# A nanobody against a phosducin domain-containing protein

The target is a phosducin domain-containing protein from Rhabditomorpha, possibly represented here by a single domain, and the binder is a 112-residue nanobody.

Target sequence: MLMGSKEEREAAQKEAEEDEEDFEMSLEGLKAKRLREMRKIAANRVIEMTDKKQYSDAVDGSSAYLLCVLIYEPDSEECDHATRILKILAADYQKTKFVRATSTLLGMSIAFKTNGVPCLQFYSNGNLIGNFVRIPSILGHDYDDKRLTKFLRGQHIDLLAGGYATDSESESQDDD

Starting nanobody: EVQLVESGGGLVQAGGSLRLSCVASGINLEDNFTAWYRQPPGNERDWVATIFIKITNYADSVKGRFTVSRDNAKNTLYLQMNSLEPEDTATYYCWDLNDLIWGQGTLVTVSS

Structure prediction before any mutation:
Amino acid sequence: MLMGSKEEREAAQKEAEEDEEDFEMSLEGLKAKRLREMRKIAANRVIEMTDKKQYSDAVDGSSAYLLCVLIYEPDSEECDHATRILKILAADYQKTKFVRATSTLLGMSIAFKTNGVPCLQFYSNGNLIGNFVRIPSILGHDYDDKRLTKFLRGQHIDLLAGGYATDSESESQDDD
Amino acid sequence: EVQLVESGGGLVQAGGSLRLSCVASGINLEDNFTAWYRQPPGNERDWVATIFIKITNYADSVKGRFTVSRDNAKNTLYLQMNSLEPEDTATYYCWDLNDLIWGQGTLVTVSS
């Protein structure tokens, strides 16, 4: 759903300025609320892995999708940021499967917990096609979803196609 | 001290076989995400094979010819390379993601 009409803009403004303001129980208000709930459900498609078998199963399934694994630790602002970015991407890129696992679950060392997280890994057809240790050291601390997507395309990883991108062409026009 | 030491590289004729070893000290490789990479002369380092837990994955160029394995009792990662081709000429590196360490590399030269 997109708010394009003048009437919808007015309803969106009421919502934006004073979300707390008894949002009207009109049909339009209920539809807007339902749409927000559906977007929240879609944004939660960054799947938490709870054992190492789930990691292997996801890699085995990467013939059907591009796999993005975030290796993280809780209580880390940098990892929280990475998770927020992946949730945005998960809503936009249906051919990519996004998962995350703590470095502790995967048996990583104290050195990795300190110097390696957040780490992004990419698999296609069972192959590791990207392994980006400590993303903030690469992109800075304030990167957004578009900067990450552009970086990945420069590394021949195309979230839209769900796989390995060939040389430079067919890439940059897709902003979704 | 933590380190990975590769060995077993050398000169071999096309069609031949070679087995590389990567011995770990100061860490335990059991269940770790470990991999073999190779760097052909004048080129970037390329992924070859990964073993994690019991799961193995191979680059398409080596599938069916190379086998990665691990002997937990010896704390050693292996790469068995069969049907070698001149394009397999490279320095081969052992890598352990869990500990963020690389080995020093071992040179494999395949002559025609």

Residues are numbered sequentially along each chain, not by an antibody scheme. All structures and binding changes described here are computational predictions, unconfirmed by measurement.

The starting design uses all three binding loops. In CDR1, Phe33 rests on the target's Leu128, a strand residue. In CDR2, Phe52 lies against the target's Tyr55 and Leu106, while Ile53 and Ile55 meet its helical Lys52 and Ser56, respectively. The binder's Asn57 hydrogen-bonds to the backbone of the target's Gly126. In CDR3, Leu97 and Leu100 flank the target's Phe112, and Asn98 lies along the target loop from Gly107 to Ser109, hydrogen-bonding at both ends.

## 1. Phe33Leu

Phe33Leu, in CDR1, is predicted to bind worse than the starting design and is dropped. The original ring contacts the target's Leu128, but the variant cannot be placed reliably, so its contacts are unknown. Leucine is also hydrophobic, which suggests that the size or flat face of phenylalanine matters here.

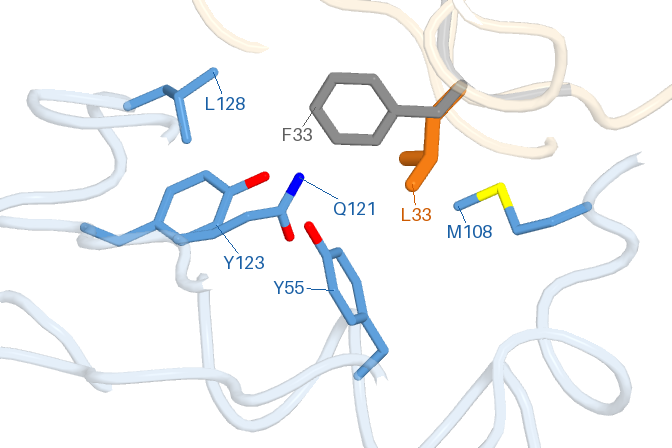
Phe33Leu near the target's Tyr55, Tyr123 and Leu128, with the old side chain in gray, the new one in orange and target residues in blue. Only one of the repeated predictions is pictured each time, with dashes for its possible hydrogen bonds; the description keeps to bonds found in a majority of the models.

## 2. Ile55Val and Leu97Tyr

Combining Ile55Val in CDR2 with Leu97Tyr in CDR3 scores below the starting design, which is kept. The binder's Ile55 originally meets the target's Ser56, and its Leu97 meets Phe112. No dependable binding mode emerges for the variant. Valine may reach too little or tyrosine may crowd its neighbours, but the two effects cannot be separated.

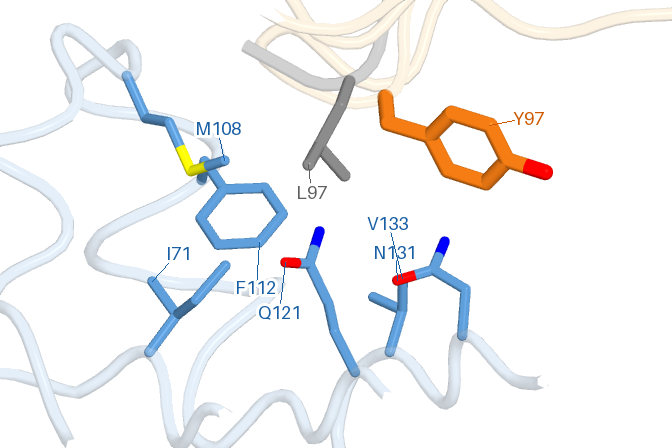
Leu97Tyr near the target's Met108, Phe112 and Val133.

## 3. Asn57Ser

With Asn57Ser in CDR2, the nanobody is predicted to bind far better, and this becomes the best design so far. Asparagine hydrogen-bonds to the backbone of the target's Gly126. Serine instead bonds to the backbone of Leu128 and fits against both Asn127 and Leu128. Elsewhere, the binder's Thr50 gains contact with the target's Leu128, and its Trp95 with Val133. The shorter side chain probably lets the nanobody settle closer to the target's strands while still supplying a polar partner for their backbone.

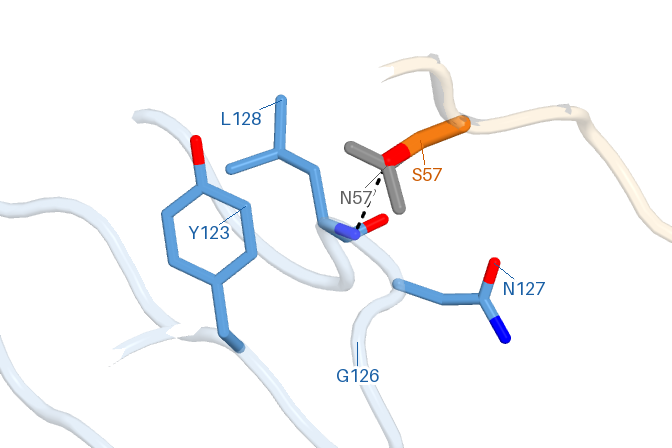
Asn57Ser beside the target's Gly126, Asn127 and Leu128.

## 4. Phe33Leu and Phe52Leu

The pair Phe33Leu and Phe52Leu ranks far lower than the best design so far and is discarded. Before mutation, the binder's Phe33 contacts the target's Leu128 and Asn131, and its Phe52 contacts Tyr55 and Leu106. The variant's placement is uncertain. Losing both rings plausibly leaves a largely hydrophobic surface poorly covered. Phe33Leu is already unfavourable alone in variant 1, so the share due to Phe52Leu is unknown.

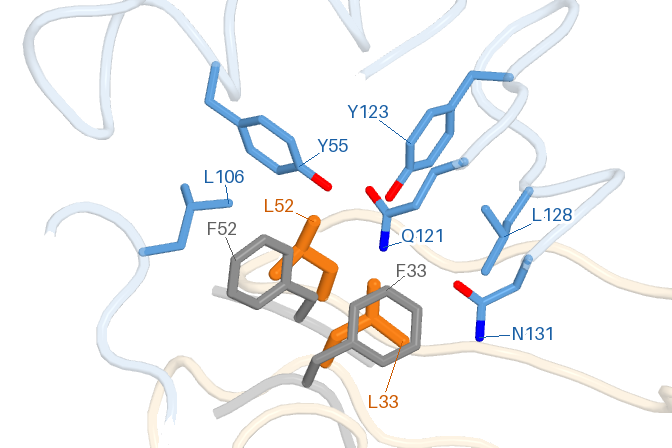
Phe33Leu and Phe52Leu near the target's Tyr55, Leu106, Leu128 and Asn131.

## 5. Ser57Ala and Tyr58Ala

A variant carrying Ser57Ala and Tyr58Ala in CDR2 is much less likely to bind, by the model, and is not kept. It has no reliable bound structure. Alanine lacks the hydroxyl with which the binder's Ser57 can bond to the backbone of the target's Leu128, so smallness alone may not suffice. The binder's Tyr58 only grazes the target's Asn127, but its ring could support the nanobody's own structure, and either mutation may be responsible.

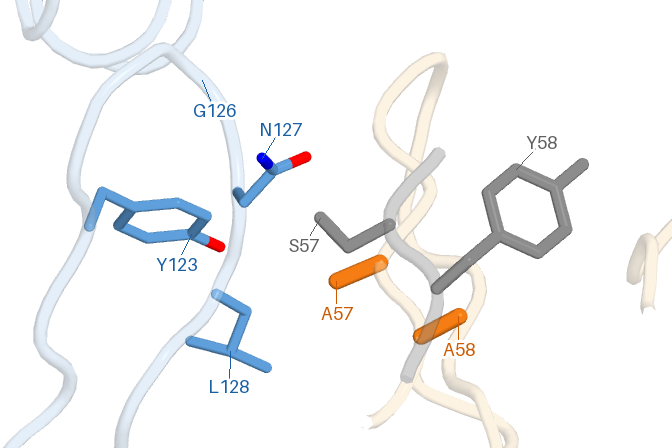
Ser57Ala and Tyr58Ala beside the target's Gly126, Asn127 and Leu128.

## 6. Phe52Met and Leu100Gly

Together, Phe52Met in CDR2 and Leu100Gly in CDR3 are predicted to be strongly deleterious, and neither is retained. The binder's Phe52 had covered the target's Tyr55 and Leu106, and its Leu100 the helical Phe112 and Asn115. The model cannot settle on how the variant sits. Methionine replaces a rigid ring with a flexible chain, while glycine removes a side chain and loosens the backbone. Either could weaken the fit.

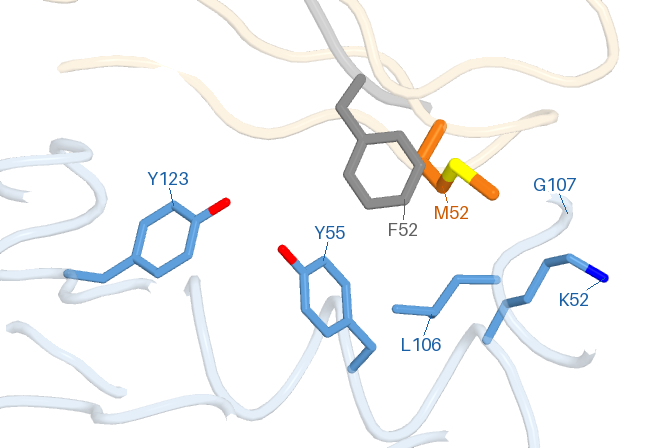
Phe52Met near the target's Lys52, Tyr55 and Leu106.

## 7. Ile53Asp

Ile53Asp, in CDR2, scores far below the best design so far and is set aside. Isoleucine lies against the target's Lys52, whereas the aspartate variant finds no convincing position on the target. An acid beside a lysine looks attractive, but most of a lysine side chain is hydrocarbon. The result suggests that this position needs nonpolar contact, which a short, strongly hydrated carboxylate cannot supply.

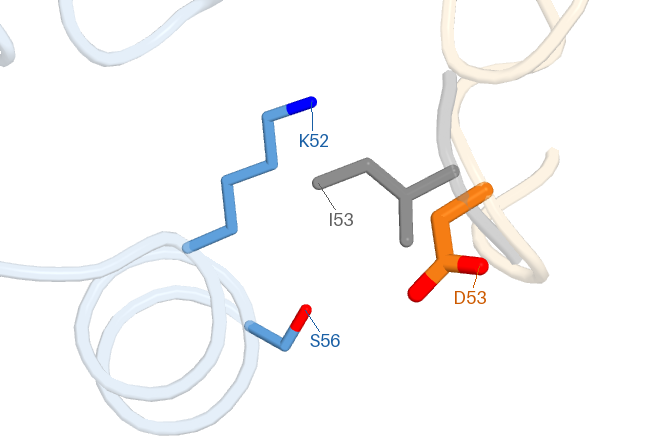
Ile53Asp near the target's Lys52 and Ser56.

## 8. Ile53Leu and Thr56Lys

The CDR2 mutations Ile53Leu and Thr56Lys are predicted to be beneficial as a pair, and both enter the best design so far. Like isoleucine, the binder's Leu53 rests against the target's Lys52. Its Lys56, like threonine, only brushes the target's Gly126 and Asn127. These unchanged contacts do not explain the gain, and neither mutation can be credited alone.

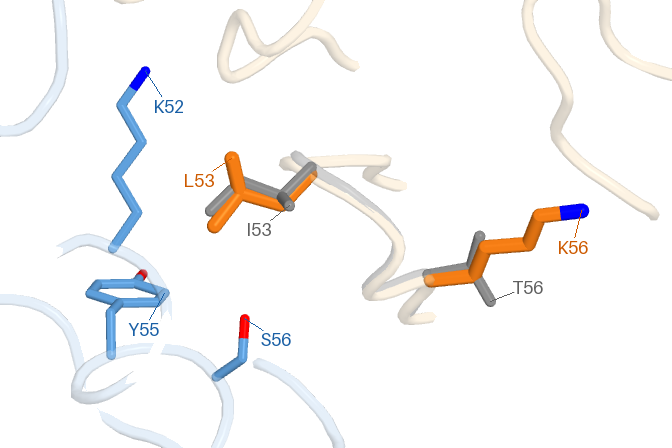
Ile53Leu and Thr56Lys, shown with the target's Lys52, Tyr55 and Ser56.

## 9. Lys54Asp

Reversing a CDR2 charge with Lys54Asp gives a variant that ranks lower, so lysine stays. Neither side chain keeps a stable contact with the target. However, the binder's Ser57 loses its contact with the target's Asn127, so the effect may be indirect, perhaps through a small shift of the loop.

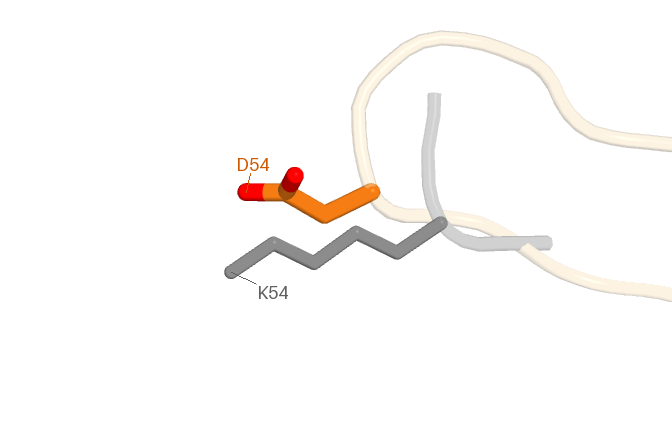
Lys54Asp, with no target residue close enough to be drawn.

## 10. Ser57Asn and Leu97Thr

With Ser57Asn in CDR2 and Leu97Thr in CDR3, the nanobody is predicted to bind far worse, and both mutations are dropped. No trustworthy complex is obtained. The first undoes the change of variant 3, removing the serine that fits the target's Asn127 and Leu128, and probably accounts for some of the loss. The second puts a shorter, more polar residue where leucine meets the target's Phe112, at an unknown additional cost, if any.

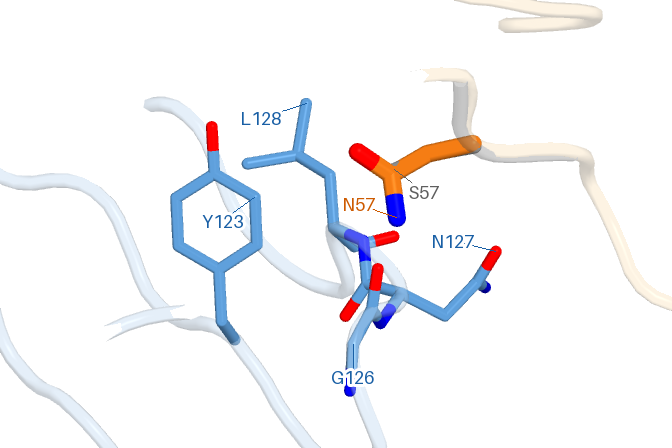
Ser57Asn beside the target's Gly126, Asn127 and Leu128.

## 11. Leu97Met

Leu97Met, in CDR3, scores above the best design so far and replaces it. Leucine contacts the target's Phe112; methionine keeps that contact and also reaches Val133. A longer, unbranched, nonpolar side chain appears well suited to spanning this hydrophobic patch between helix and strand.

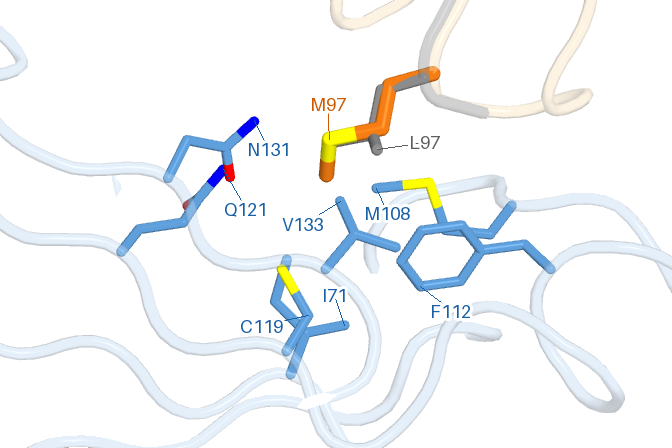
Leu97Met among the target's Met108, Phe112 and Val133.

## 12. Lys54Asp

Tried on the design carrying Met97, Lys54Asp is predicted to be about neutral and is not adopted. The position again has no lasting contact with the target, although the binder's Phe52 loses touch with the target's Leu106. The contacts do not explain why the outcome differs from variant 9. In neither background does aspartate offer a predicted advantage.

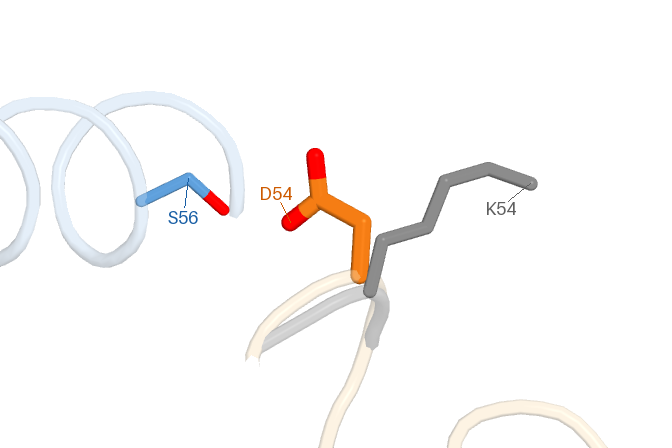
Lys54Asp near the target's Ser56.

## 13. Lys56Ser

Lys56Ser, in CDR2, ranks about level with the best design so far, which keeps its lysine. Both side chains merely skim the target's Gly126 and Asn127. Neither length nor positive charge seems important at this peripheral position. That hints at Leu53 as the useful mutation in variant 8, although serine is not the original threonine and the question stays open.

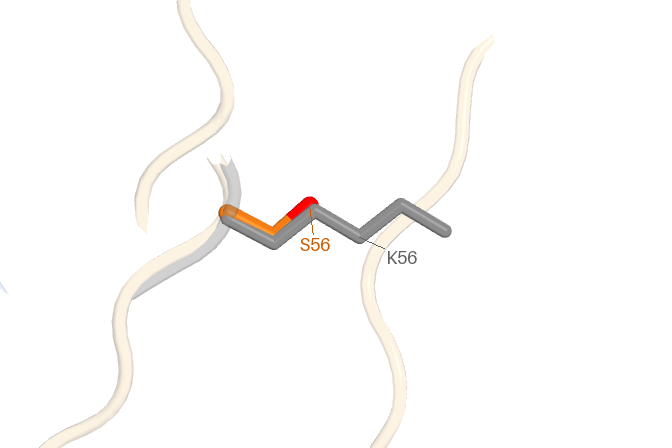
Lys56Ser, with no target residue near enough to appear.

## 14. Asp31Glu

Asp31Glu, in CDR1, leaves predicted binding essentially unchanged and is not carried forward. Aspartate hardly reaches the target's Lys52, while the longer glutamate forms a salt bridge with it. The attraction may be offset by the cost of shedding water and restraining flexible side chains, as often happens with surface ion pairs.

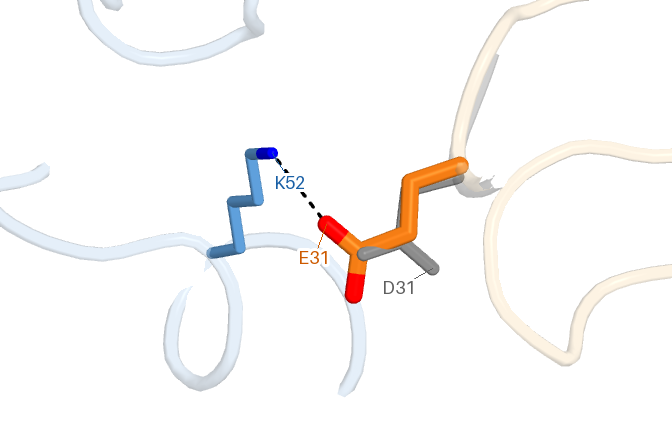
Asp31Glu beside the target's Lys52.

## 15. Asp31Glu and Leu53Glu

Pairing Asp31Glu with Leu53Glu makes the nanobody far less likely to bind, by the model, and the pair is discarded. The binder's Glu31 again forms its salt bridge, but Glu53 gives up leucine's contact with the target's Lys52 and only grazes Ser56. Other CDR2 contacts disappear: Phe52 with the target's Leu106, Ile55 with its Tyr55, and the backbone hydrogen bond from Tyr58 to its Asn127. A new contact between the binder's Met97 and the target's Asn131 does not compensate.

Because Asp31Glu alone is predicted to be neutral, Leu53Glu is the likely cause. As with aspartate in variant 7, an acid seems unable to replace hydrophobic contact at this position.

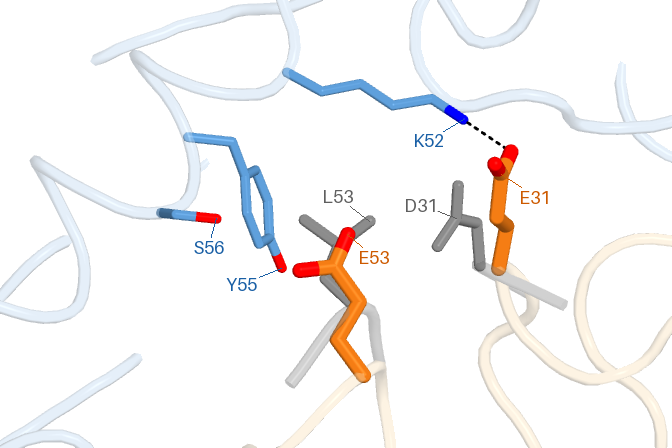
Leu53Glu and Asp31Glu near the target's Lys52, Tyr55 and Ser56.

## The resulting design

The overall best is variant 11, which carries Ile53Leu, Thr56Lys, Asn57Ser and Leu97Met. It is predicted to bind far better than the starting design, and its interface is modelled with confidence.

Final nanobody: EVQLVESGGGLVQAGGSLRLSCVASGINLEDNFTAWYRQPPGNERDWVATIFLKIKSYADSVKGRFTVSRDNAKNTLYLQMNSLEPEDTATYYCWDMNDLIWGQGTLVTVSS

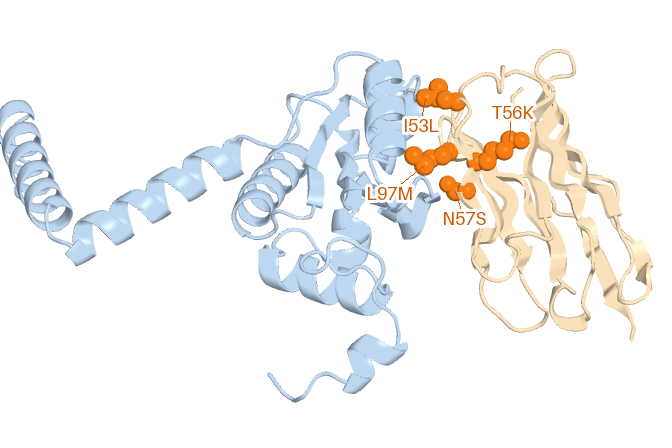
The final complex, with the target in pale blue, the binder in pale orange and the side chains that differ from the start as orange spheres.

## What this target wants from a binder

The predictions favour a mostly hydrophobic interface, supported by hydrogen bonds to the target's backbone. The clearest preference is for a small polar serine at binder position 57, bonded to the backbone of the target's Leu128. The binder's Phe33, Thr50 and framework Trp47 gather around that same leucine, and the ring at position 33 is preferred to leucine.

At binder position 97, flexible nonpolar methionine is favoured, spanning the target's Phe112 and Val133, with the binder's Leu100 and Trp95 alongside. Position 53 calls for an aliphatic side chain against the target's Lys52. The binder's Phe52 and Ile55, both against the target's Tyr55, are sensible to keep, though they, like Leu100, are changed only in pairs. The binder's Asn98 holds the target loop from Gly107 to Ser109 in both the starting and final designs, but is never varied.

The predictions argue against acids at binder position 53, asparagine at 57 and trimming the large hydrophobic side chains. They show no gain from a salt bridge at position 31 or the charge changes tried alone at 54 and 56. On this surface, they favour close nonpolar fit and a well-placed backbone hydrogen bond over added charge pairs.